# Mutating a nanobody against a DUF3617 family protein

The target is a DUF3617 family protein from Sedimenticola.

Target sequence: MLYHLTLTTILLLLSVASHAEGIKLTPGKWQIEVTSSMSMMPQPIIKKLEECITADQLSPAELMKDTGSCKVSDINSSGNKLSWKMICKHHGGEMAGSGQFTSQGSQMNGQMEMAMDLSGQKLTILNKWSGKRMGPCN

Starting nanobody, numbered sequentially along its chain: EVQLVESGGGLVQPGGSLRLSCTASGMDQPQHNHGWYRQAPGNQRELAATIVAVTMYTYADSVKGRFTISRDKNTVYLQMNSLKPEDTAVYYCHLPDFVYMFIVEIYWGQGTQVTVSS

Computed backbone of the complex, before any changes:
């Protein structure tokens, strides 16, 4: 009985650890600014957006949903920091890169750096973002 | 699926004009960043013109004063005047887009050939 209970507890902890690979933030309405720099563009792209985040934790997989076929690996979580590596399939080929995410509950910062080969020419993309919680979702 | 369709290329004599068009389909929202790039045989793809954040225009030094990039909703144009043989290339429409909060996807058209020769 104790051995079965300890084994079940270990399996449950492993499952929670997989979900705990996310980063904590406060649910609510967030204002987010993303700056994307690309090796073939002379100017960065800047986008400001508002997002209702209902989860109190975000994993690298959740940060990249709806981006096509991305596979995340080498996930490291330590305190308020999260890092990972990724490979994404794209119409122009595969993009490989890494990401970092830092959160202090109601503030967030992060970046992703990716590279791909475009007909023998290396294309690099650096995405940086910062976010601040503005209040509850409406 | 997002698709970019270029048109307007062709054969033109030096000093002539062409107007390239690129129409995006399969997009859910208007896009604010567009570009035209070109690739001559044996060369790498290089910038010709971009619009960033609707209002920031950039031109390669080799085309300034001769090329004008513009947009109308989901269509971007490249007006090319005073064409030179050095402008001979395949011209590609370029559309960086945010597909989720932090991800930029890059879309390219299949290209349209511009040939400037006597």
């Amino acid at each position: 009985m104790l051995y079965h209970l300890t084994l079940t507890t270990i399996l449950l902890l492993l499952s929670v650890a997989s979900h705990a690979e996310g980063i904590k933030l406060t649910p609510g309405k967030w204002q987010i600014e993303v700056t994307s720099s690309m090796s073939m563009m002379p100017q960065p792209i800047i986008k400001k957006l508002e997002e209702c985040i209902t989860a109190d934790q975000l994993s690298p997989a959740e940060l990249m949903k709806d981006t096509g076929s991305c596979k995340v690996s080498d996930i490291n979580s330590s305190g308020n920091k999260l890092s990972w590596k990724m490979i994404c399939k794209h119409h122009g080929g595969e993009m490989a890169g890494s990401g970092q995410f830092t959160s202090q509950g109601s503030q967030m910062n992060g970046q992703m750096e990716m590279a791909m080969d475009l007909s023998g020419q290396k294309l690099t993309i650096l995405n940086k973002w910062s976010g601040k919680r503005m209040g509850p979702c409406n | 699926e997002v698709q970019l369709v270029e048109s307007g290329g062709g054969l033109v004599q030096p000093g002539g004009s062409l107007r390239l068009s690129c129409t995006a389909s399969g997009m859910d929202q208007p896009q604010h960043n567009h570009g035209w790039y070109r690739q001559a045989p044996g060369n790498q793809r290089e910038l010709a013109a971009t619009i960033v954040a609707v209002t920031m225009y950039t031109y390669a030094d080799s085309v300034k004063g001769r090329f004008t990039i513009s947009r109308d909703k989901n269509t971007v144009y490249l007006q090319m005047n005073s064409l030179k043989p050095e402008d001979t290339a395949v011209y590609y429409c370029h559309l960086p887009d945010f597909v989720y909060m932090f991800i930029v996807e890059i879309y390219w058209g299949q290209g349209t050939q511009v040939t400037v020769s006597s």

Every structure and outcome here is a computed prediction, not a measurement.

## Trial 1: Asn33 to Thr

Following the mutation of Asn33 to Thr in CDR1, the nanobody is predicted to bind more weakly. Asn33 rests against target Ile45, whereas the variant has no reliable placement, so its contacts cannot explain the loss. The starting design remains the running best.

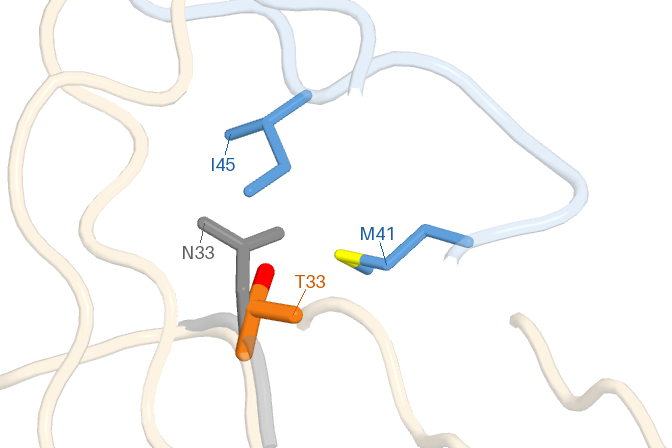
Asn33 to Thr, overlaid on the earlier pose, with the old side chain gray, the new one orange, and target Met41 and Ile45 blue. Throughout, dashed lines are the polar contacts of just the one model drawn; the description keeps to bonds found in a majority of the models.

## Trial 2: Ala53 to Asp

Against the running best, Ala53 to Asp in CDR2 is predicted to give a better binder. Neither side chain touches the target consistently, so the contacts leave the gain unexplained. Asp53 is carried forward.

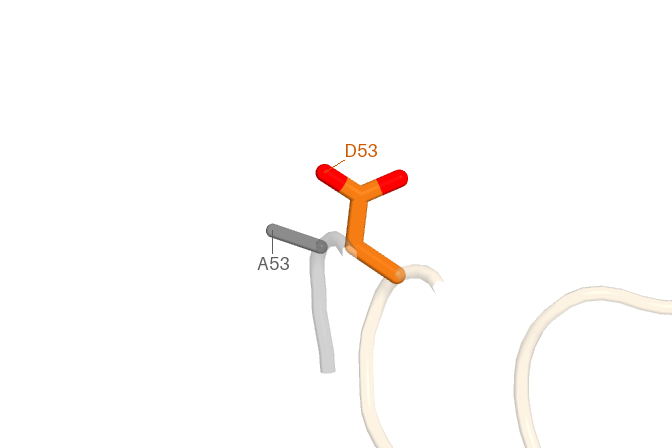
Ala53 to Asp, with no target residue near enough to draw.

## Trial 3: Val52 to Tyr and Ile103 to Met

Computed affinity following Val52 to Tyr in CDR2 and Ile103 to Met in CDR3 turns out far lower. Val52 meets target Ile45, while Ile103 lies against target Ser36, Met38 and Ile125 and hydrogen-bonds through its backbone to Asn127. The variant cannot be placed confidently, and neither mutation can be singled out. Both are dropped.

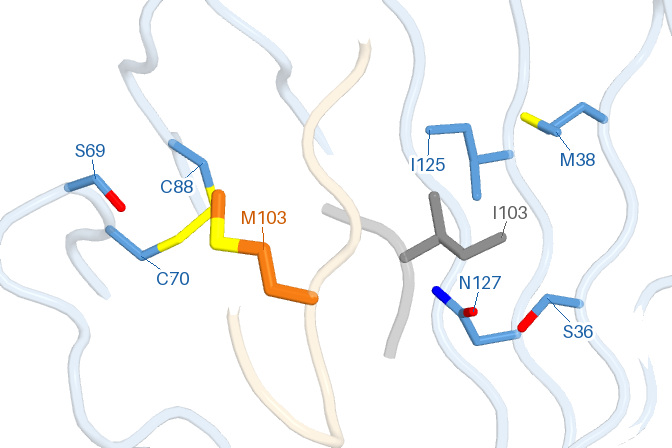
Ile103 to Met, overlaid on the earlier pose, with target residues including Ser36, Met38, Ile125 and Asn127.

## Trial 4: Asn33 to Phe and Tyr100 to Arg

Two changes are made: Asn33 to Phe in CDR1 and Tyr100 to Arg in CDR3. The predicted outcome is a decline in binding. Phe33 preserves the contact with target Ile45. Where Tyr100 leans on target Lys65, Arg100 forms a salt bridge with target Glu51 but brings positive charge near that lysine. Repulsion may offset the bridge, though Phe33 could also be responsible. Neither is kept.

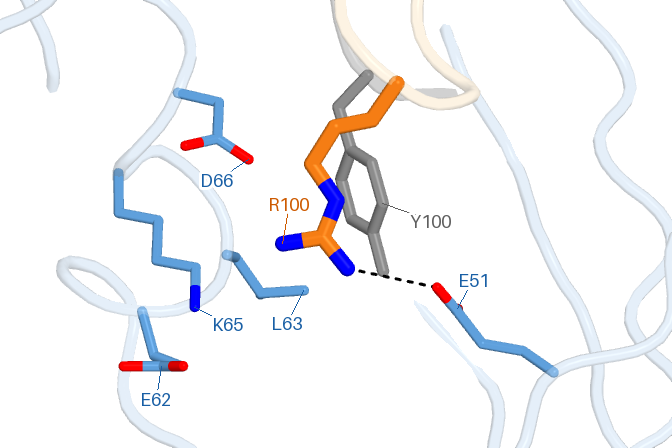
Tyr100 to Arg, with target Glu51, Glu62, Leu63, Lys65 and Asp66.

## Trial 5: Pro30 to Ile

Adding Pro30 to Ile in CDR1 is expected to weaken binding. Neither residue has a lasting target contact, but binder Phe102 loses its contact with target Val34. Proline restricts the backbone, so its removal may act indirectly through loop shape. Pro30 stays.

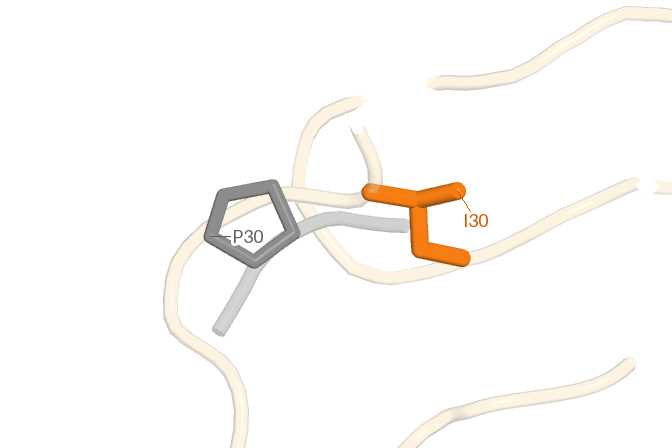
Pro30 to Ile, with no target residue close enough to show.

## Trial 6: Asn33 to Tyr and Phe98 to Ser

The variant with Asn33 to Tyr in CDR1 and Phe98 to Ser in CDR3 is predicted to be far less able to bind. Both original residues touch target Ile45, and Phe98 also reaches target Lys47. Losing that ring plausibly removes useful nonpolar surface, but the variant has no dependable pose and the two effects cannot be separated. Both mutations are discarded.

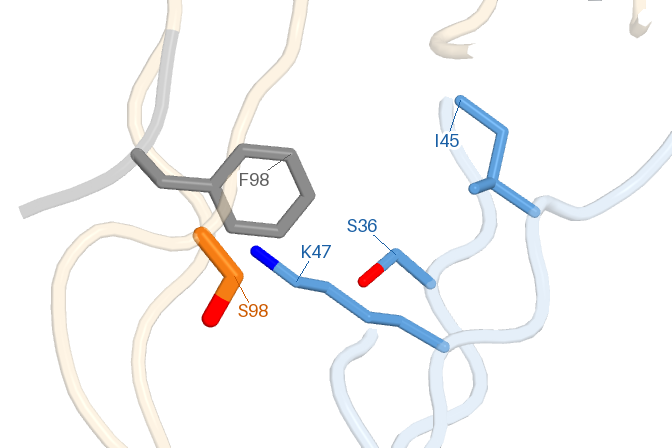
Phe98 to Ser, with target Ser36, Ile45 and Lys47.

## Trial 7: Ile106 to Ser

Following Ile106 to Ser in CDR3, the modelled nanobody binds more weakly. Ile106 covers target Met38, Leu123 and Ile125, while the small, polar serine retains only Met38. Nearby, binder Asp97 gains a salt bridge with target Lys47, but binder Phe98, Met101 and Phe102 lose contacts. In this version of the loop, the rearrangement may cost more than it returns. The running best is unchanged.

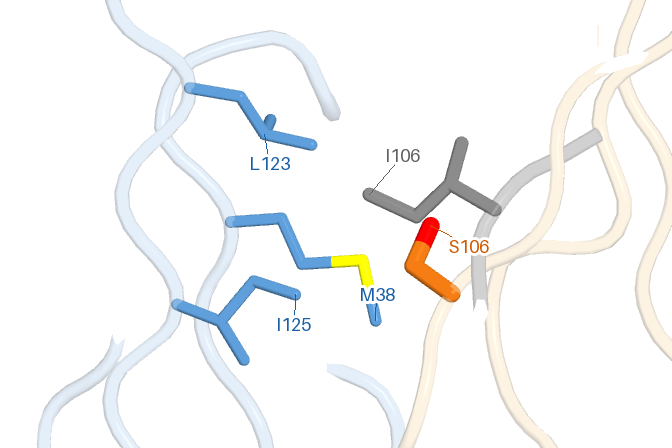
Ile106 to Ser, with target Met38, Leu123 and Ile125.

## Trial 8: Pro96 to Phe and Ile103 to Met

Against the running best, Pro96 to Phe with Ile103 to Met, both in CDR3, is predicted to make a better binder. Pro96 touches target Met38, whereas Phe96 reaches target Met41 and Ile45, nonpolar partners suited to an aromatic ring. Binder His94 loses its contact with Met41. Met103 keeps target Ser36 and the backbone hydrogen bond to Asn127, but releases Met38 and Ile125. The gain belongs to the pair, and both are carried forward.

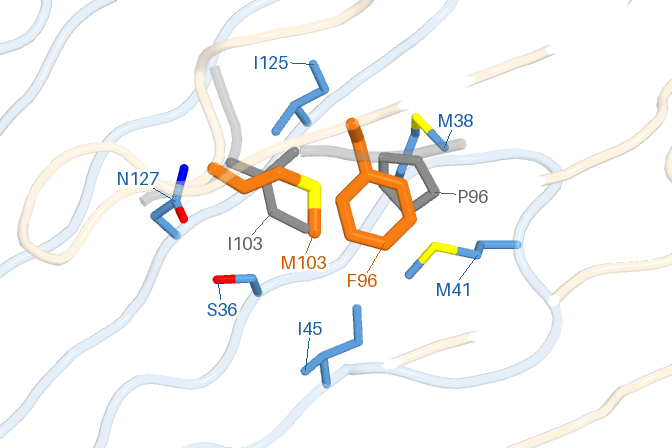
Pro96 to Phe and Ile103 to Met, with target Ser36, Met38, Met41, Ile45, Ile125 and Asn127.

## Trial 9: Val104 to Ala

Predicted affinity following Val104 to Ala in CDR3 turns out lower. Valine sits against target Met114, while alanine only grazes target Asn127. Binder Met103 picks up target Thr67 and Met114, apparently too little compensation in this setting. The mutation is not adopted here.

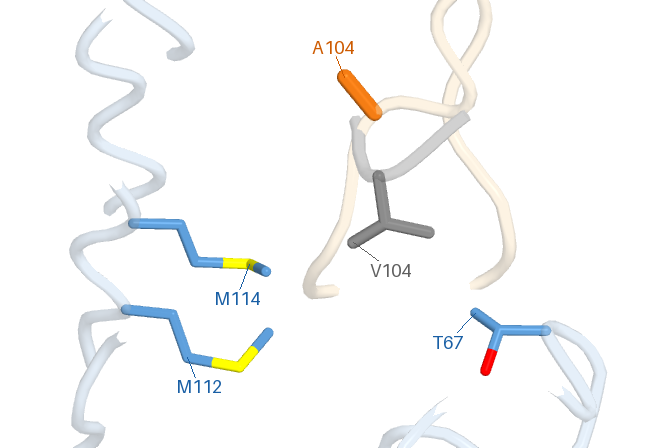
Val104 to Ala, with target Thr67, Met112 and Met114.

## Trial 10: Phe96 to Gly

One change is made to CDR3: Phe96 to Gly. The computed outcome is a steep decline in binding. Packing against target Met41 and Ile45 disappears, and glycine makes no stable contact in its place. This suggests that the ring matters, although glycine may also loosen the loop. Phe96 stays.

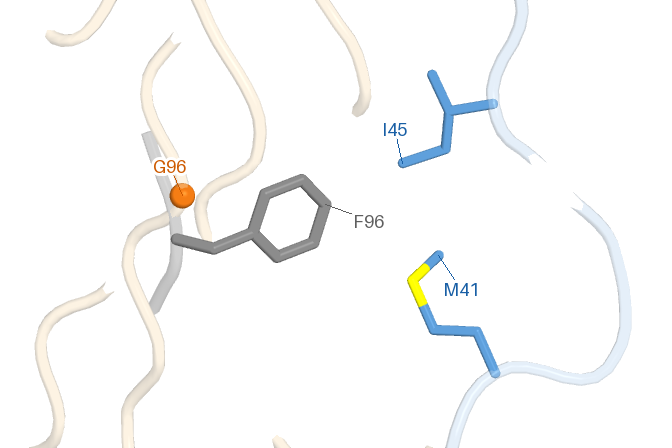
Phe96 to Gly, with target Met41 and Ile45.

## Trial 11: Met101 to Pro

Adding Met101 to Pro in CDR3 is expected to make binding weaker. Methionine spans target Ile32 and Leu49, whereas proline reaches only Leu49. Its shorter reach or constrained backbone may outweigh a new contact between binder Met103 and target Met114. Met101 is retained.

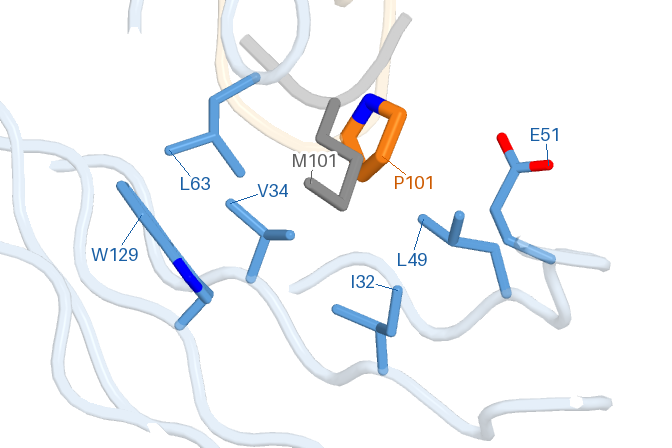
Met101 to Pro, with target residues including Ile32, Leu49 and Glu51.

## Trial 12: Val52 to Tyr

The Val52 to Tyr variant in CDR2 is predicted to be less able to bind. Tyrosine keeps valine's contact with target Ile45 and adds Met41, while binder Phe102 gains target Ile32. These additions do not explain the decline, and they show that more contact need not mean a better design. Val52 stays.

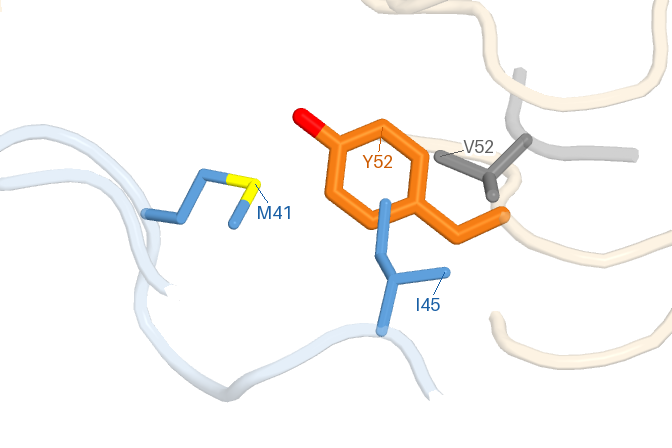
Val52 to Tyr, with target Met41 and Ile45.

## Trial 13: Met101 to Pro and Val104 to Ala

Following Met101 to Pro and Val104 to Ala in CDR3, the nanobody is predicted to bind more weakly. Position 101 trades target Ile32 and Leu49 for Leu63, and position 104 trades target Met114 for Ile125. The nanobody shifts, separating its Phe96 from target Ile45 and its Phe98 from target Lys47. New contacts, including binder Tyr100 with target Val34 and Lys47, seem insufficient to compensate. The pair is dropped.

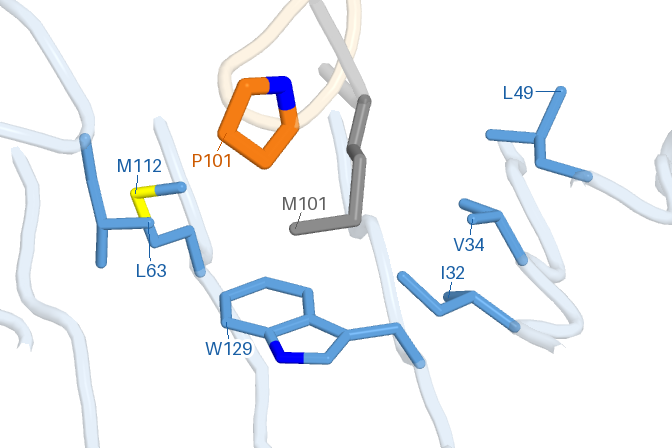
Met101 to Pro, with target residues including Ile32, Leu49, Leu63 and Trp129.

## Trial 14: His32 to Leu and Phe98 to Leu

Against the running best, His32 to Leu in CDR1 with Phe98 to Leu in CDR3 is predicted to give a poorer binder. Binder position 32 has no persistent contact in either form. Leu98 keeps target Lys47 and gains Val34, but gives up Ser36 and Ile45. A flat ring may cover this strand surface better, although its effect is not isolated. Neither mutation is kept.

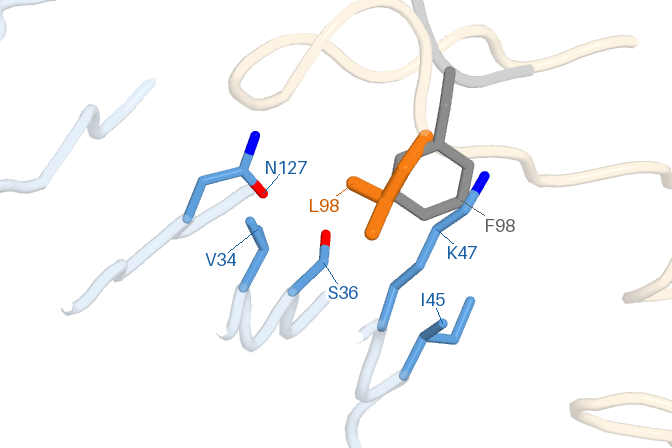
Phe98 to Leu, with target Val34, Ser36, Ile45, Lys47 and Asn127.

## Trial 15: Tyr100 to Thr and Val104 to Ala

Computed affinity following Tyr100 to Thr and Val104 to Ala in CDR3 turns out higher. Tyr100 only brushes target Glu51 and Leu63, whereas Thr100 hydrogen-bonds to the backbone of Leu63, in a helix. Position 104 exchanges packing against target Met114 for a backbone hydrogen bond to target Asn127. Binder Phe102 and Met103 gain target Ile32 and Met114, respectively.

Ala104 alone is unfavorable on this same background in trial 9, so Thr100 appears to make the difference, by itself or in cooperation with alanine. Both join the running best.

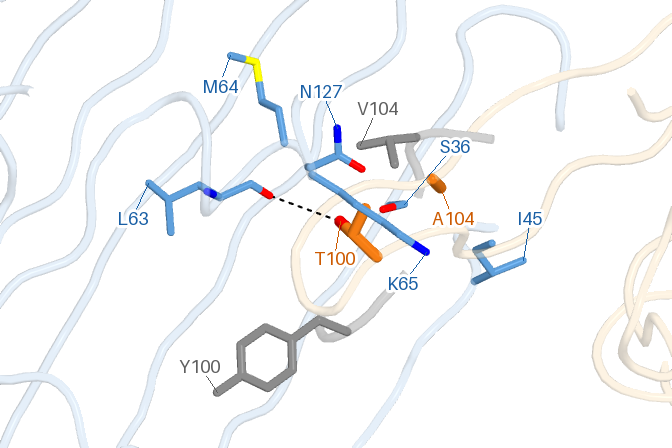
Tyr100 to Thr and Val104 to Ala, with the old binder overlaid on the new pose beside target residues including Leu63, Met64, Lys65 and Asn127.

## Trial 16: Met101 to Tyr and Met103 to Leu

Two changes are made to CDR3: Met101 to Tyr and Met103 to Leu. Predicted binding declines. Tyr101 adds a hydrogen bond to target Glu51 but loses Leu49. Leu103 keeps target Met114 but loses Met64 and Met112. The flexible, unbranched methionines may follow this nonpolar surface better, and both are retained.

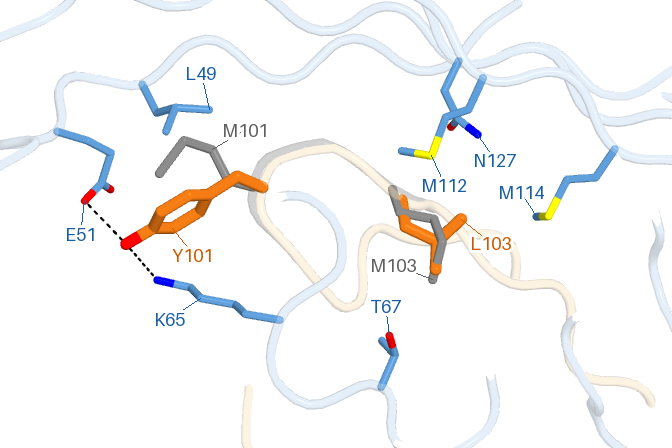
Met101 to Tyr and Met103 to Leu, with target residues including Leu49, Glu51, Met112 and Met114.

## Trial 17: Ile106 to Ser

Adding Ile106 to Ser in CDR3 is now expected to make binding tighter. Isoleucine lies against target Met38, Leu123 and Ile125, while serine merely skims Met38, His90 and Ile125. Binder Trp108 gains contact with Met38, perhaps using the vacated space. The same mutation is unfavorable in trial 7, so its value appears to depend on the intervening CDR3 changes. Ser106 is carried forward.

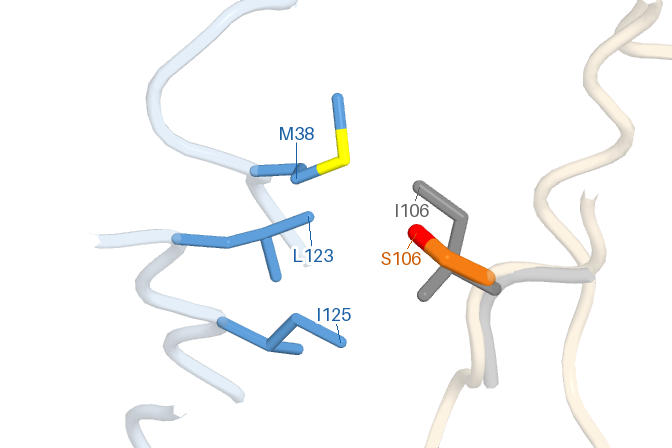
Ile106 to Ser, beside target Met38, Leu123 and Ile125.

## Trial 18: Val54 to Asp and Glu105 to Met

The variant with Val54 to Asp in CDR2 and Glu105 to Met in CDR3 is predicted to be far less able to bind. Position 54 has no consistent contact before or after. Glu105 rests against target His90, while Met105 finds no stable partner. The pose moves, and binder Asn33, Met56 and His94 lose target Ile45, Gln43 and Met41, respectively. Either mutation could drive this shift, and both are discarded.

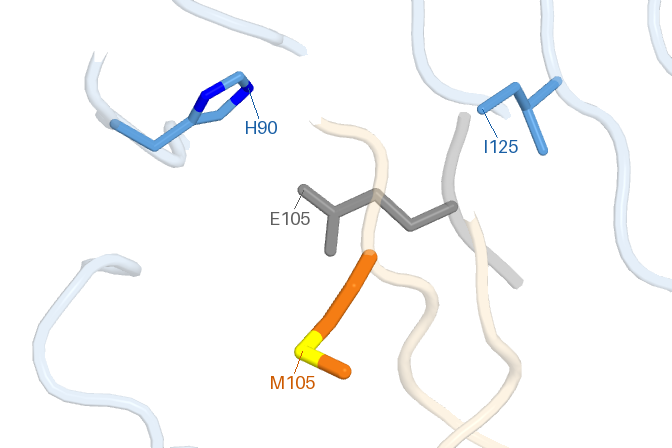
Glu105 to Met, with target His90 and Ile125.

## The final design

The overall best comes from trial 17. It carries Ala53 to Asp, Pro96 to Phe, Tyr100 to Thr, Ile103 to Met, Val104 to Ala and Ile106 to Ser. It is predicted to bind far better than the starting nanobody, with a confidently modelled interface.

Final sequence: EVQLVESGGGLVQPGGSLRLSCTASGMDQPQHNHGWYRQAPGNQRELAATIVDVTMYTYADSVKGRFTISRDKNTVYLQMNSLKPEDTAVYYCHLFDFVTMFMAESYWGQGTQVTVSS

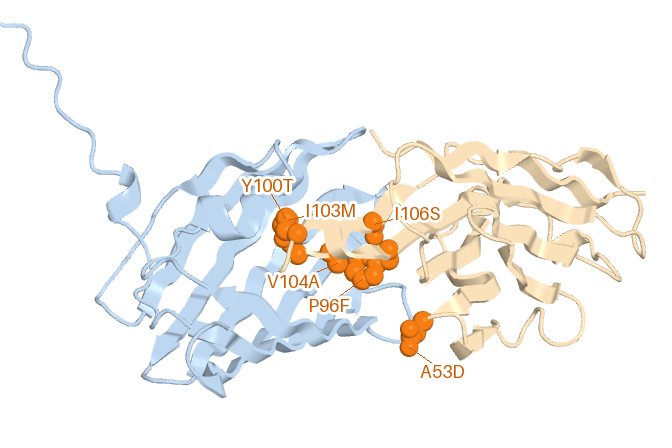
The final complex, with the target pale blue, the binder pale orange and the mutated side chains as orange spheres.

## What this target wants from a binder

The predictions favor a CDR3 that spreads nonpolar side chains across the target's methionine-rich surface. Aromatic rings suit binder position 96, against target Met38, Met41 and Ile45, and position 98, against target Val34, Ile45 and Lys47. Methionines suit position 101, beside target Leu49, and position 103, among target Met64, Met112 and Met114. Binder Phe102 meets target Ile32, Leu63 and Trp129, and framework Tyr37 and Trp108 meet target Met40, though no trial varies these positions.

Between the large side chains, the predictions favor small ones in combination: Thr100 with Ala104, whose backbones in the final model hydrogen-bond to target Lys47 and Asn127, and Ser106 once the loop is remodelled. Asp53 helps without an evident contact.

They disfavor glycine at binder position 96, proline at 101, tyrosine at 52, threonine at 33 and isoleucine at 30. Keeping Phe98 and Glu105 also looks prudent, although that evidence comes only from paired mutations.